# Designing a minibinder against an HPt domain-containing protein

The target is an HPt domain-containing protein from Legionellales.

Target sequence: MSHTKPPIDWSHCLQRCNNNATLAHDLLNMLAKELPQNKLAIQQAQKESSNANLQQHIHKLHGACACCGADSLQRMLAQLENKLSQQQTLSQQTINALLDEIDRTLLAIQTTSYLSAAS

Starting binder sequence: SSEEEKREARERLERMPPEERELIERFLRRYGLEDQIENLVSFVEGMGEGEEGLEEMEEALEELEAEEEEEEEEQ

Backbone model:
């Protein structure tokens, strides 16, 4: 039973980009290029127990997701950023869930971006 | 709340490094994304921490503009 929204809703991505499909594709592709680097940075910050670095990387990724319409990842990042701003520590289980959501988002971008060519 | 977010985003835009500000202004002017200004500011801030990130975004925008010009010339 799935109760999670898909990571990418192409209609929402188009709406955010004023129905410019080429722009929406380019922004999603830029996000996809950053996701593996963001995973590594988040893993390193967690290994170092650096909540400051973790917050910086989560904030950076949150901004990119907000622009692109990566809604599910954006919501998770916003919740985690709030916890970090209150100086709470993120458990490894929470970090693993974030890393899995990044992977889901990357796959969804690769699957979704071809749909604009069929207009 | 979205009007306040847009006002804050424009204040952040004025305080950003010139390269980041110019990039956002090109997106707004070219594609009419003023309803998304707070998201664009956040996107550039999120991706623009290094020169390579800003260069990549700038190259993508130039490619978009070149593609539109080529389509006009072919007609």
């Amino acid at each position: 039973m799935s109760h999670t929204k898909p990571p990418i809703d192409w209609s929402h991505c188009l709406q955010r980009c004023n129905n410019n499909a080429t722009l929406a594709h380019d922004l999603l592709n830029m996000l996809a290029k950053e996701l593996p680097q963001n995973k590594l940075a988040i893993q390193q910050a967690q290994k170092e127990s650096s909540n400051a670095n973790l917050q910086q990387h989560i904030h950076k990724l949150h901004g990119a997701c907000a622009c692109c319409g990566a809604d599910s990842l954006q919501r998770m990042l916003a919740q985690l950023e709030n916890k970090l701003s209150q100086q709470q520590t993120l458990s490894q289980q929470t970090i693993n869930a974030l890393l899995d959501e990044i992977d889901r988002t990357l796959l969804a971008i690769q699957t979704t971006s071809y749909l604009s060519a069929a207009s | 709340s979205s009007e306040e977010e847009k006002r804050e985003a424009r204040e952040r835009l004025e305080r950003m490094p010139p390269e980041e500000r110019e990039l956002i202004e090109r997106f707004l002017r070219r594609y009419g994304l003023e309803d998304q200004i707070e998201n664009l500011v956040s996107f550039v801030e999120g991706m623009g921490e290094g020169e390579e990130g800003l260069e990549e975004m700038e190259e993508a925008l130039e490619e978009l503009e070149a593609e539109e010009e080529e389509e006009e010339e072919e007609q």

All structures and binding outcomes here are computed predictions, not laboratory measurements.

## F to L at position 27, Y to M at position 31

Binder F27 and Y31 both rest against target L23, and Y31 also makes a backbone hydrogen bond with target N18. When these changes are modeled together, the complex is destabilized. The variant has no reliable placement on the target. Losing two aromatic rings may leave L23 poorly covered, though either change could be responsible.

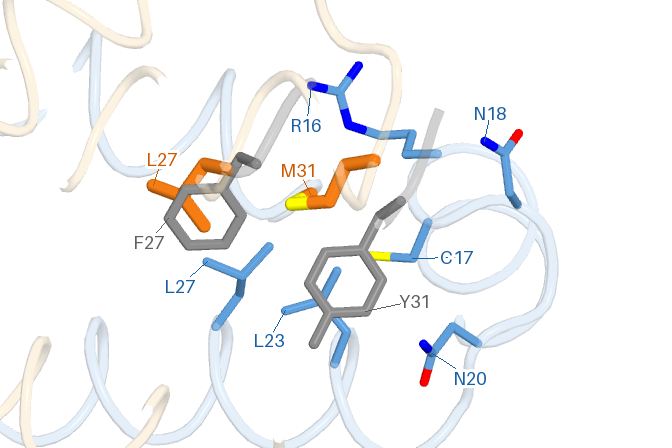
F to L at position 27 and Y to M at position 31 near target N18 and L23, with old side chains gray, new ones orange and target residues blue. These views use one predicted model apiece and draw its polar contacts as dashes; the description keeps to bonds found in a majority of the models.

## N to D at position 39

Binder N39, on helix 3, lies against target A66 and C67. What this variant does to predicted binding is reduce it. Its position on the target is uncertain, and the contacts do not say why a charge in place of the amide fares worse here.

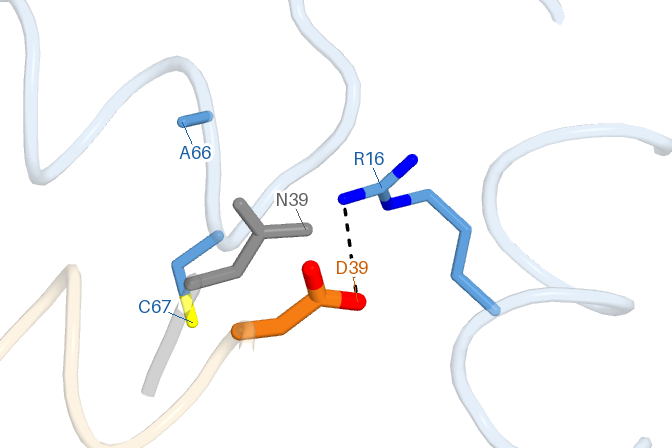
N to D at position 39, with target R16, A66 and C67.

## E to K at position 20, Y to M at position 31

Binder E20 has no lasting target contact, whereas Y31 meets target N18 and L23. Owing to this pair, the modeled complex weakens. No dependable arrangement emerges. Losing the tyrosine is the likelier cause, although the charge reversal may contribute.

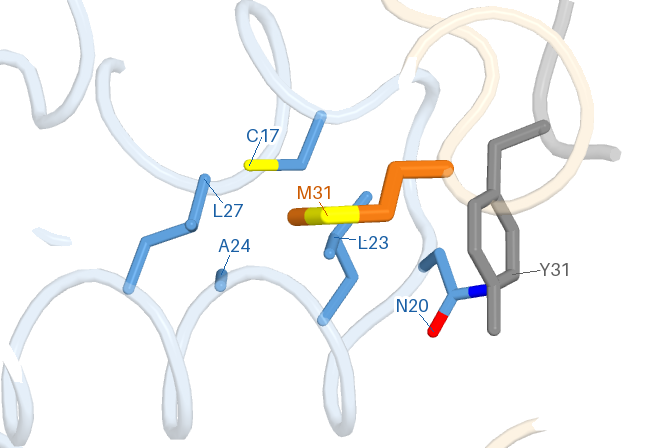
Y to M at position 31, overlaid on the earlier pose near target N20 and L23.

## L to K at position 40

Binder L40 presses against target C67. Predicted engagement of the target wanes with the lysine variant. The model cannot settle on a binding mode, plausibly because a charged group is costly to bury against a largely nonpolar cysteine.

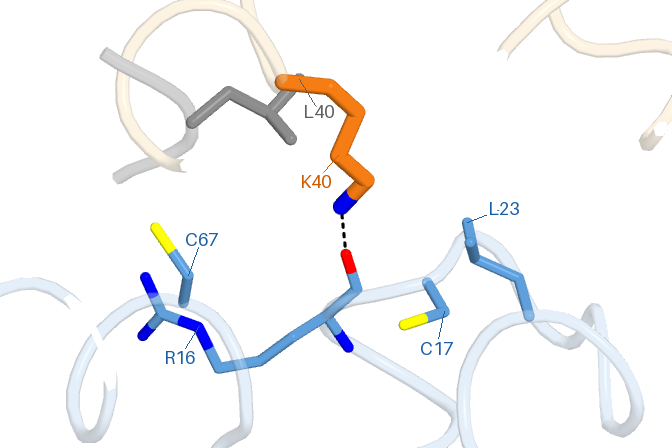
L to K at position 40, with target R16, C17, L23 and C67.

## F to I at position 43, L to A at position 64

Binder F43 sits among target M30, A64, C67 and C68, while binder L64 leans on target T22 and L23. When both are shortened in the model, the complex is destabilized. The docking becomes uncertain. Isoleucine probably cannot span the patch that the ring covers, but the two changes are not separated.

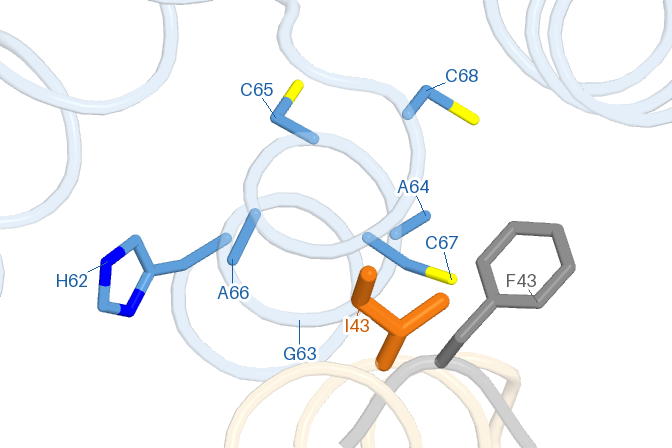
F to I at position 43, overlaid on the earlier pose near target A64, C67 and C68.

## Y to N at position 31, G to D at position 46

Binder Y31 contacts target N18 and L23, and binder G46 grazes target K60. What this variant does to computed binding is lower it. No trustworthy complex forms. Asparagine offers L23 little nonpolar surface, and aspartate may not fit where glycine does.

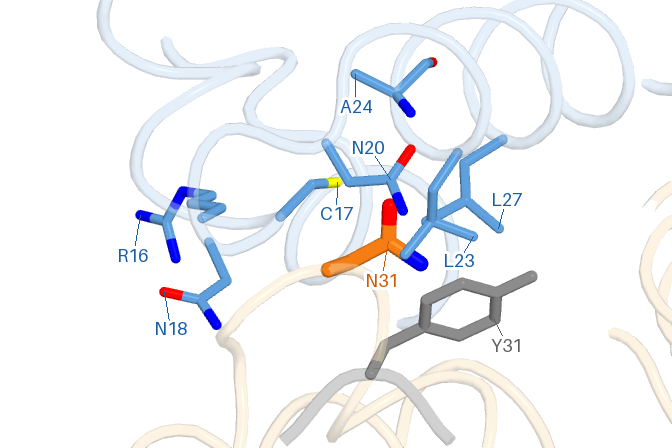
Y to N at position 31, overlaid on the earlier pose near target N18 and L23.

## F to N at position 27, F to Y at position 43

Binder F27 covers target L23, and F43 occupies the patch around target M30 and C67. With these changes, the predicted complex weakens. The binder has no clear resting place. Both changes bring polar groups to nonpolar contacts, which may be the cost.

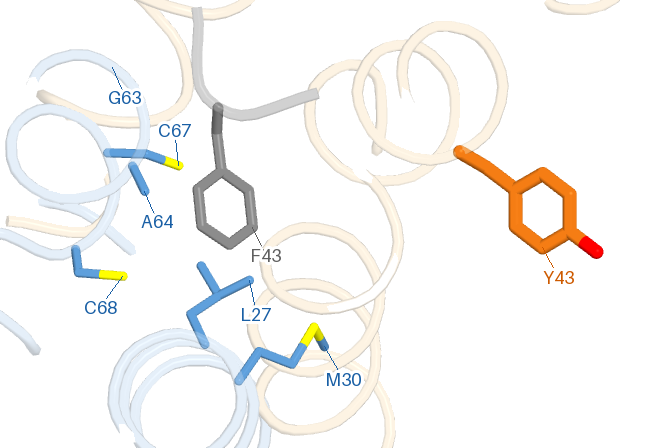
F to Y at position 43, overlaid on the earlier pose near target M30, A64 and C67.

## N to D at position 39, A to I at position 60

Binder N39 touches target A66 and C67, while binder A60, on helix 4, only just reaches target D26 and M30. Modeled engagement of the target intensifies, and this variant becomes the template.

I60 now packs against D26 and M30, and D39 forms a salt bridge with target R16 while still touching C67. Binder F43 gains contact with target A66 and a backbone-to-backbone hydrogen bond with target G63, and binder M47 reaches target A64. Since D39 alone fared worse, isoleucine likely makes the difference, perhaps by filling a gap and steadying the interface.

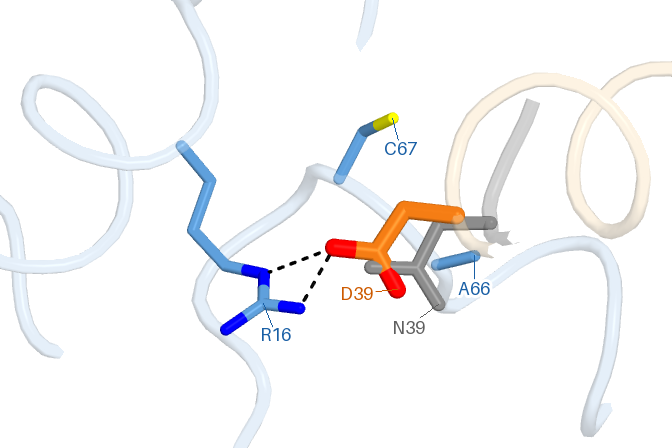
N to D at position 39, shown with target R16, A66 and C67.

## G to Q at position 53

Binder G53 brushes target M30. When glutamine is modeled here, the complex is stabilized, and the change is carried forward. Q53 hydrogen-bonds to target E34, although binder D39 loses its packing on target C67. The long amide side chain probably helps by reaching a partner that glycine cannot, and glutamine also suits a helix better.

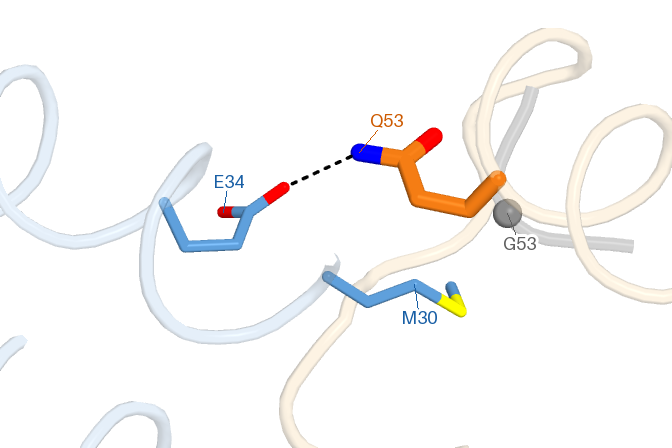
G to Q at position 53, with target M30 and E34.

## G to V at position 46

Binder G46 skims target K60, G63 and A64. What the valine variant does to predicted binding is reduce it sharply. No credible placement remains. Helix 3 probably passes too close to the target here for a side chain to fit, which would also agree with the earlier aspartate result.

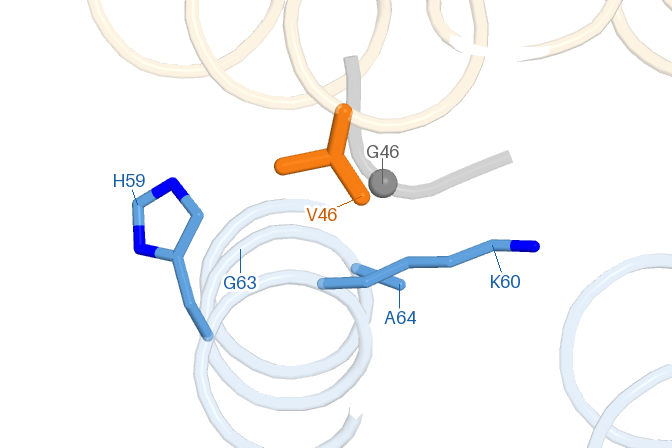
G to V at position 46, with target K60, G63 and A64.

## Y to M at position 31, L to A at position 64

Binder Y31 and L64 both touch target L23, with Y31 also bonded to target N18 and L64 against target T22. Owing to these changes, the modeled complex weakens greatly. Its geometry is unresolved. Both remove bulk around L23, so their shares cannot be told apart.

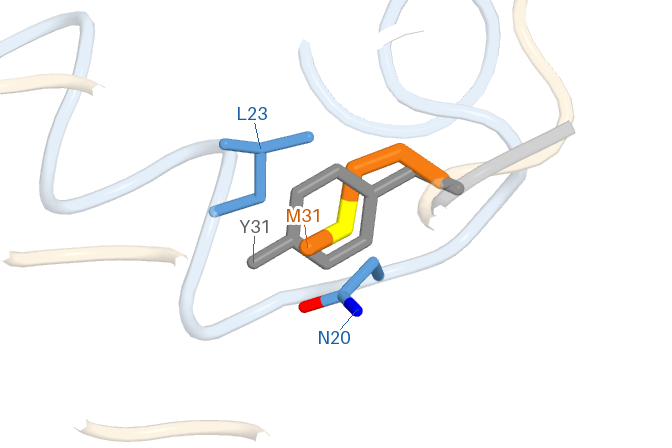
Y to M at position 31, superimposed on the earlier pose beside target N20 and L23.

## D to Y at position 39, L to S at position 64

In this template, binder D39 rests on target A66, and binder L64 on target T22 and L23. Predicted engagement of the target intensifies greatly, making this variant the template.

Y39 packs against both target R16 and A66, while S64 keeps no regular target contact. Binder Y31 adds target N20, and binder L40 lets go of target C67. A ring can lie along arginine's long side chain, so tyrosine is the plausible source of the gain, though it is not tested alone. The leucine at 64 is evidently dispensable in this setting.

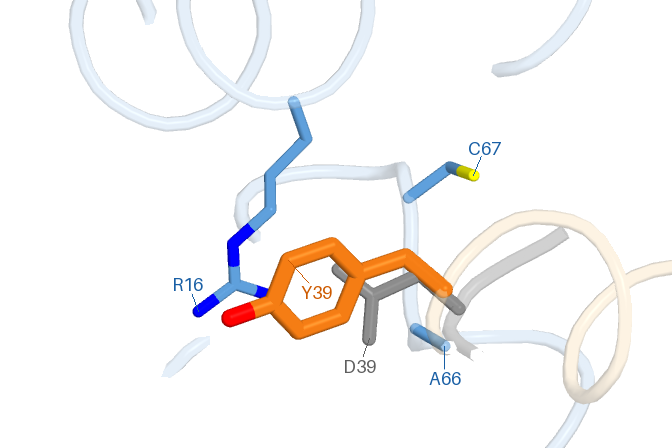
D to Y at position 39, with target R16, A66 and C67.

## Y to G at position 39, E to L at position 45

Binder Y39 lies on target R16 and A66, and binder E45 has only marginal contact with target K60. When this pair is modeled, the complex is strongly destabilized.

G39 merely grazes target G63 and C67, and L45 stays marginal. Binder Y31 loses target N20, L33 loses target C17, and F43 loses its hydrogen bond to G63. Binder Q36 gains a bond to the R16 backbone and Q53 touches target M30, but binder E52 approaches the like-charged target E34. Removing the ring probably accounts for much of the loss.

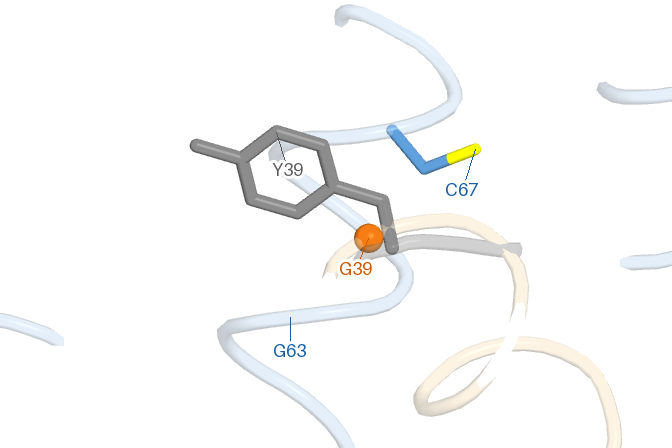
Y to G at position 39 near target G63 and C67, with the old binder laid onto the new pose.

## Y to M at position 31, Y to D at position 39

Binder Y31 meets target N18, N20 and L23, and Y39 meets target R16 and A66. What this variant does to computed binding is cut it severely. It finds no convincing orientation. Aspartate was workable at 39 earlier, but losing both rings likely strips too much packing.

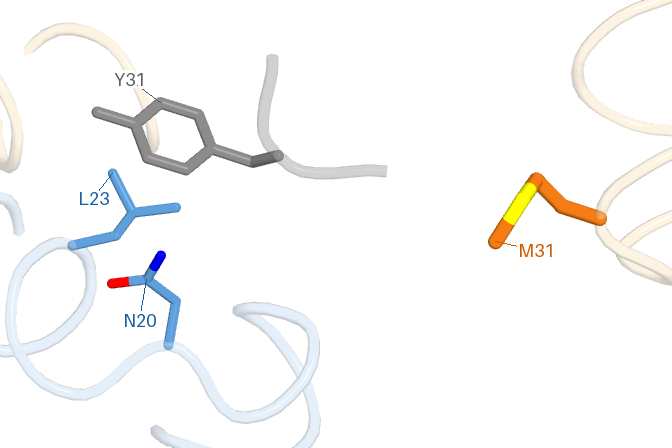
Y to M at position 31, laid onto the earlier pose with target N20 and L23.

## Y to M at position 31, Q to L at position 36

Binder Y31 holds the same contacts, and Q36, in the following loop, lies against target R16. With both replaced, the predicted complex weakens markedly. The model gives no firm binding mode. Every variant lacking Y31 has fared worse, though each carries a second change.

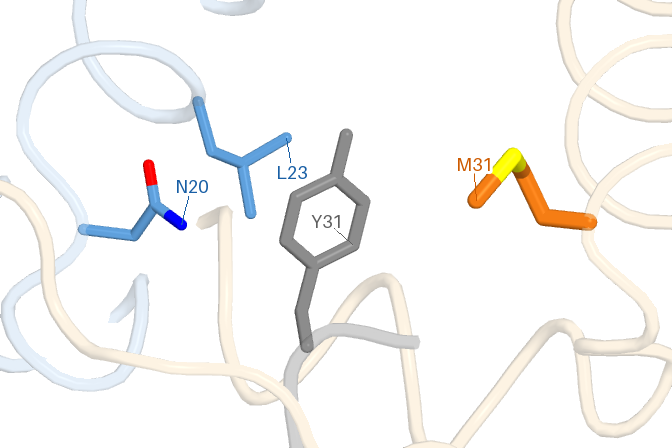
Y to M at position 31, set onto the earlier pose next to target N20 and L23.

## G to Q at position 32, E to K at position 63

Binder G32, in the loop, makes a backbone hydrogen bond with target N18, and binder E63 has no consistent target contact. Modeled engagement persists essentially unchanged, and the template stays as it is.

Q32 keeps the bond, presumably because it does not depend on the side chain, and K63 only brushes target T22 and D26. Binder Q36 picks up target N18 and Y39 picks up target C67, without evident benefit.

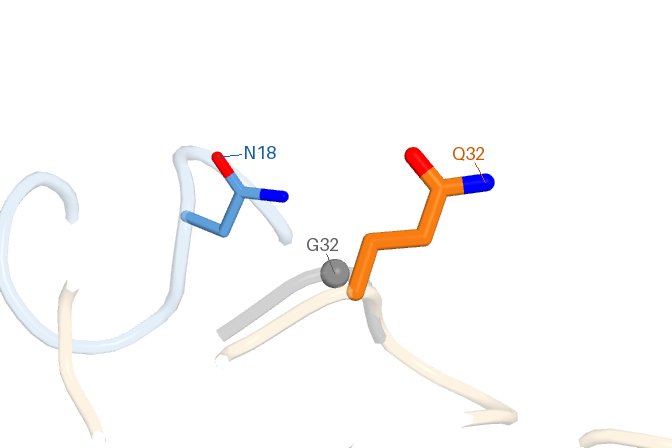
G to Q at position 32, with target N18.

## Q to L at position 36, E to K at position 63

Binder Q36 rests against target R16, while E63 makes no stable contact. When these changes are modeled, the complex is heavily destabilized. The binder's placement is unreliable. Because K63 was tolerated in the previous variant, leucine is the likelier cause, perhaps because it cannot hydrogen-bond in these polar surroundings.

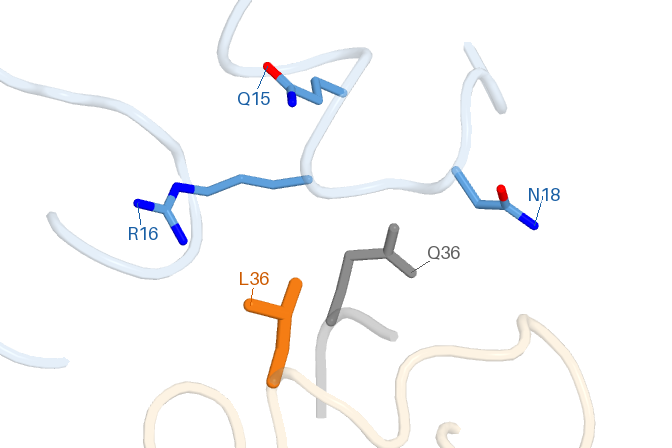
Q to L at position 36, with target Q15, R16 and N18.

## The best design and what the target favors

The best design carries N to Y at position 39, G to Q at position 53, A to I at position 60 and L to S at position 64. It is predicted to bind far better than the start, with a confidently modeled interface.

Final binder sequence: SSEEEKREARERLERMPPEERELIERFLRRYGLEDQIEYLVSFVEGMGEGEEQLEEMEEILEESEAEEEEEEEEQ

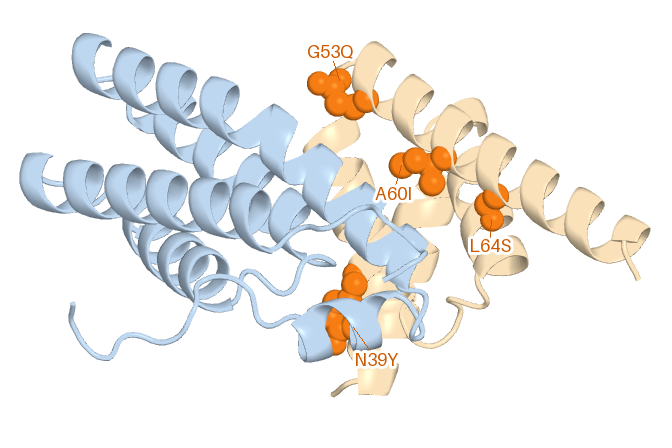
The final complex, with the target pale blue, the binder pale orange and the changed side chains as orange spheres.

The predictions favor aromatic rings at binder positions 27 and 31 over target L23, at 39 against target R16 and A66, and at 43 among target L27, M30, A64, C67 and C68. This evidence comes from paired changes, so each ring's importance is inferred. Binder M47 and M57 add nonpolar cover on target M30, and isoleucine at 60 packs against target D26.

Polar contacts border this packing. The predictions favor glutamine at 53 for target E34 and probably at 36 beside target R16. Binder E49 and E56, never varied, form salt bridges with target K60 and K33, respectively.

The predictions argue against bulk at 46 and lysine at 40 and, less directly, against shrinking the rings or placing leucine at 36. Binder positions 32, 63 and 64 appear more forgiving.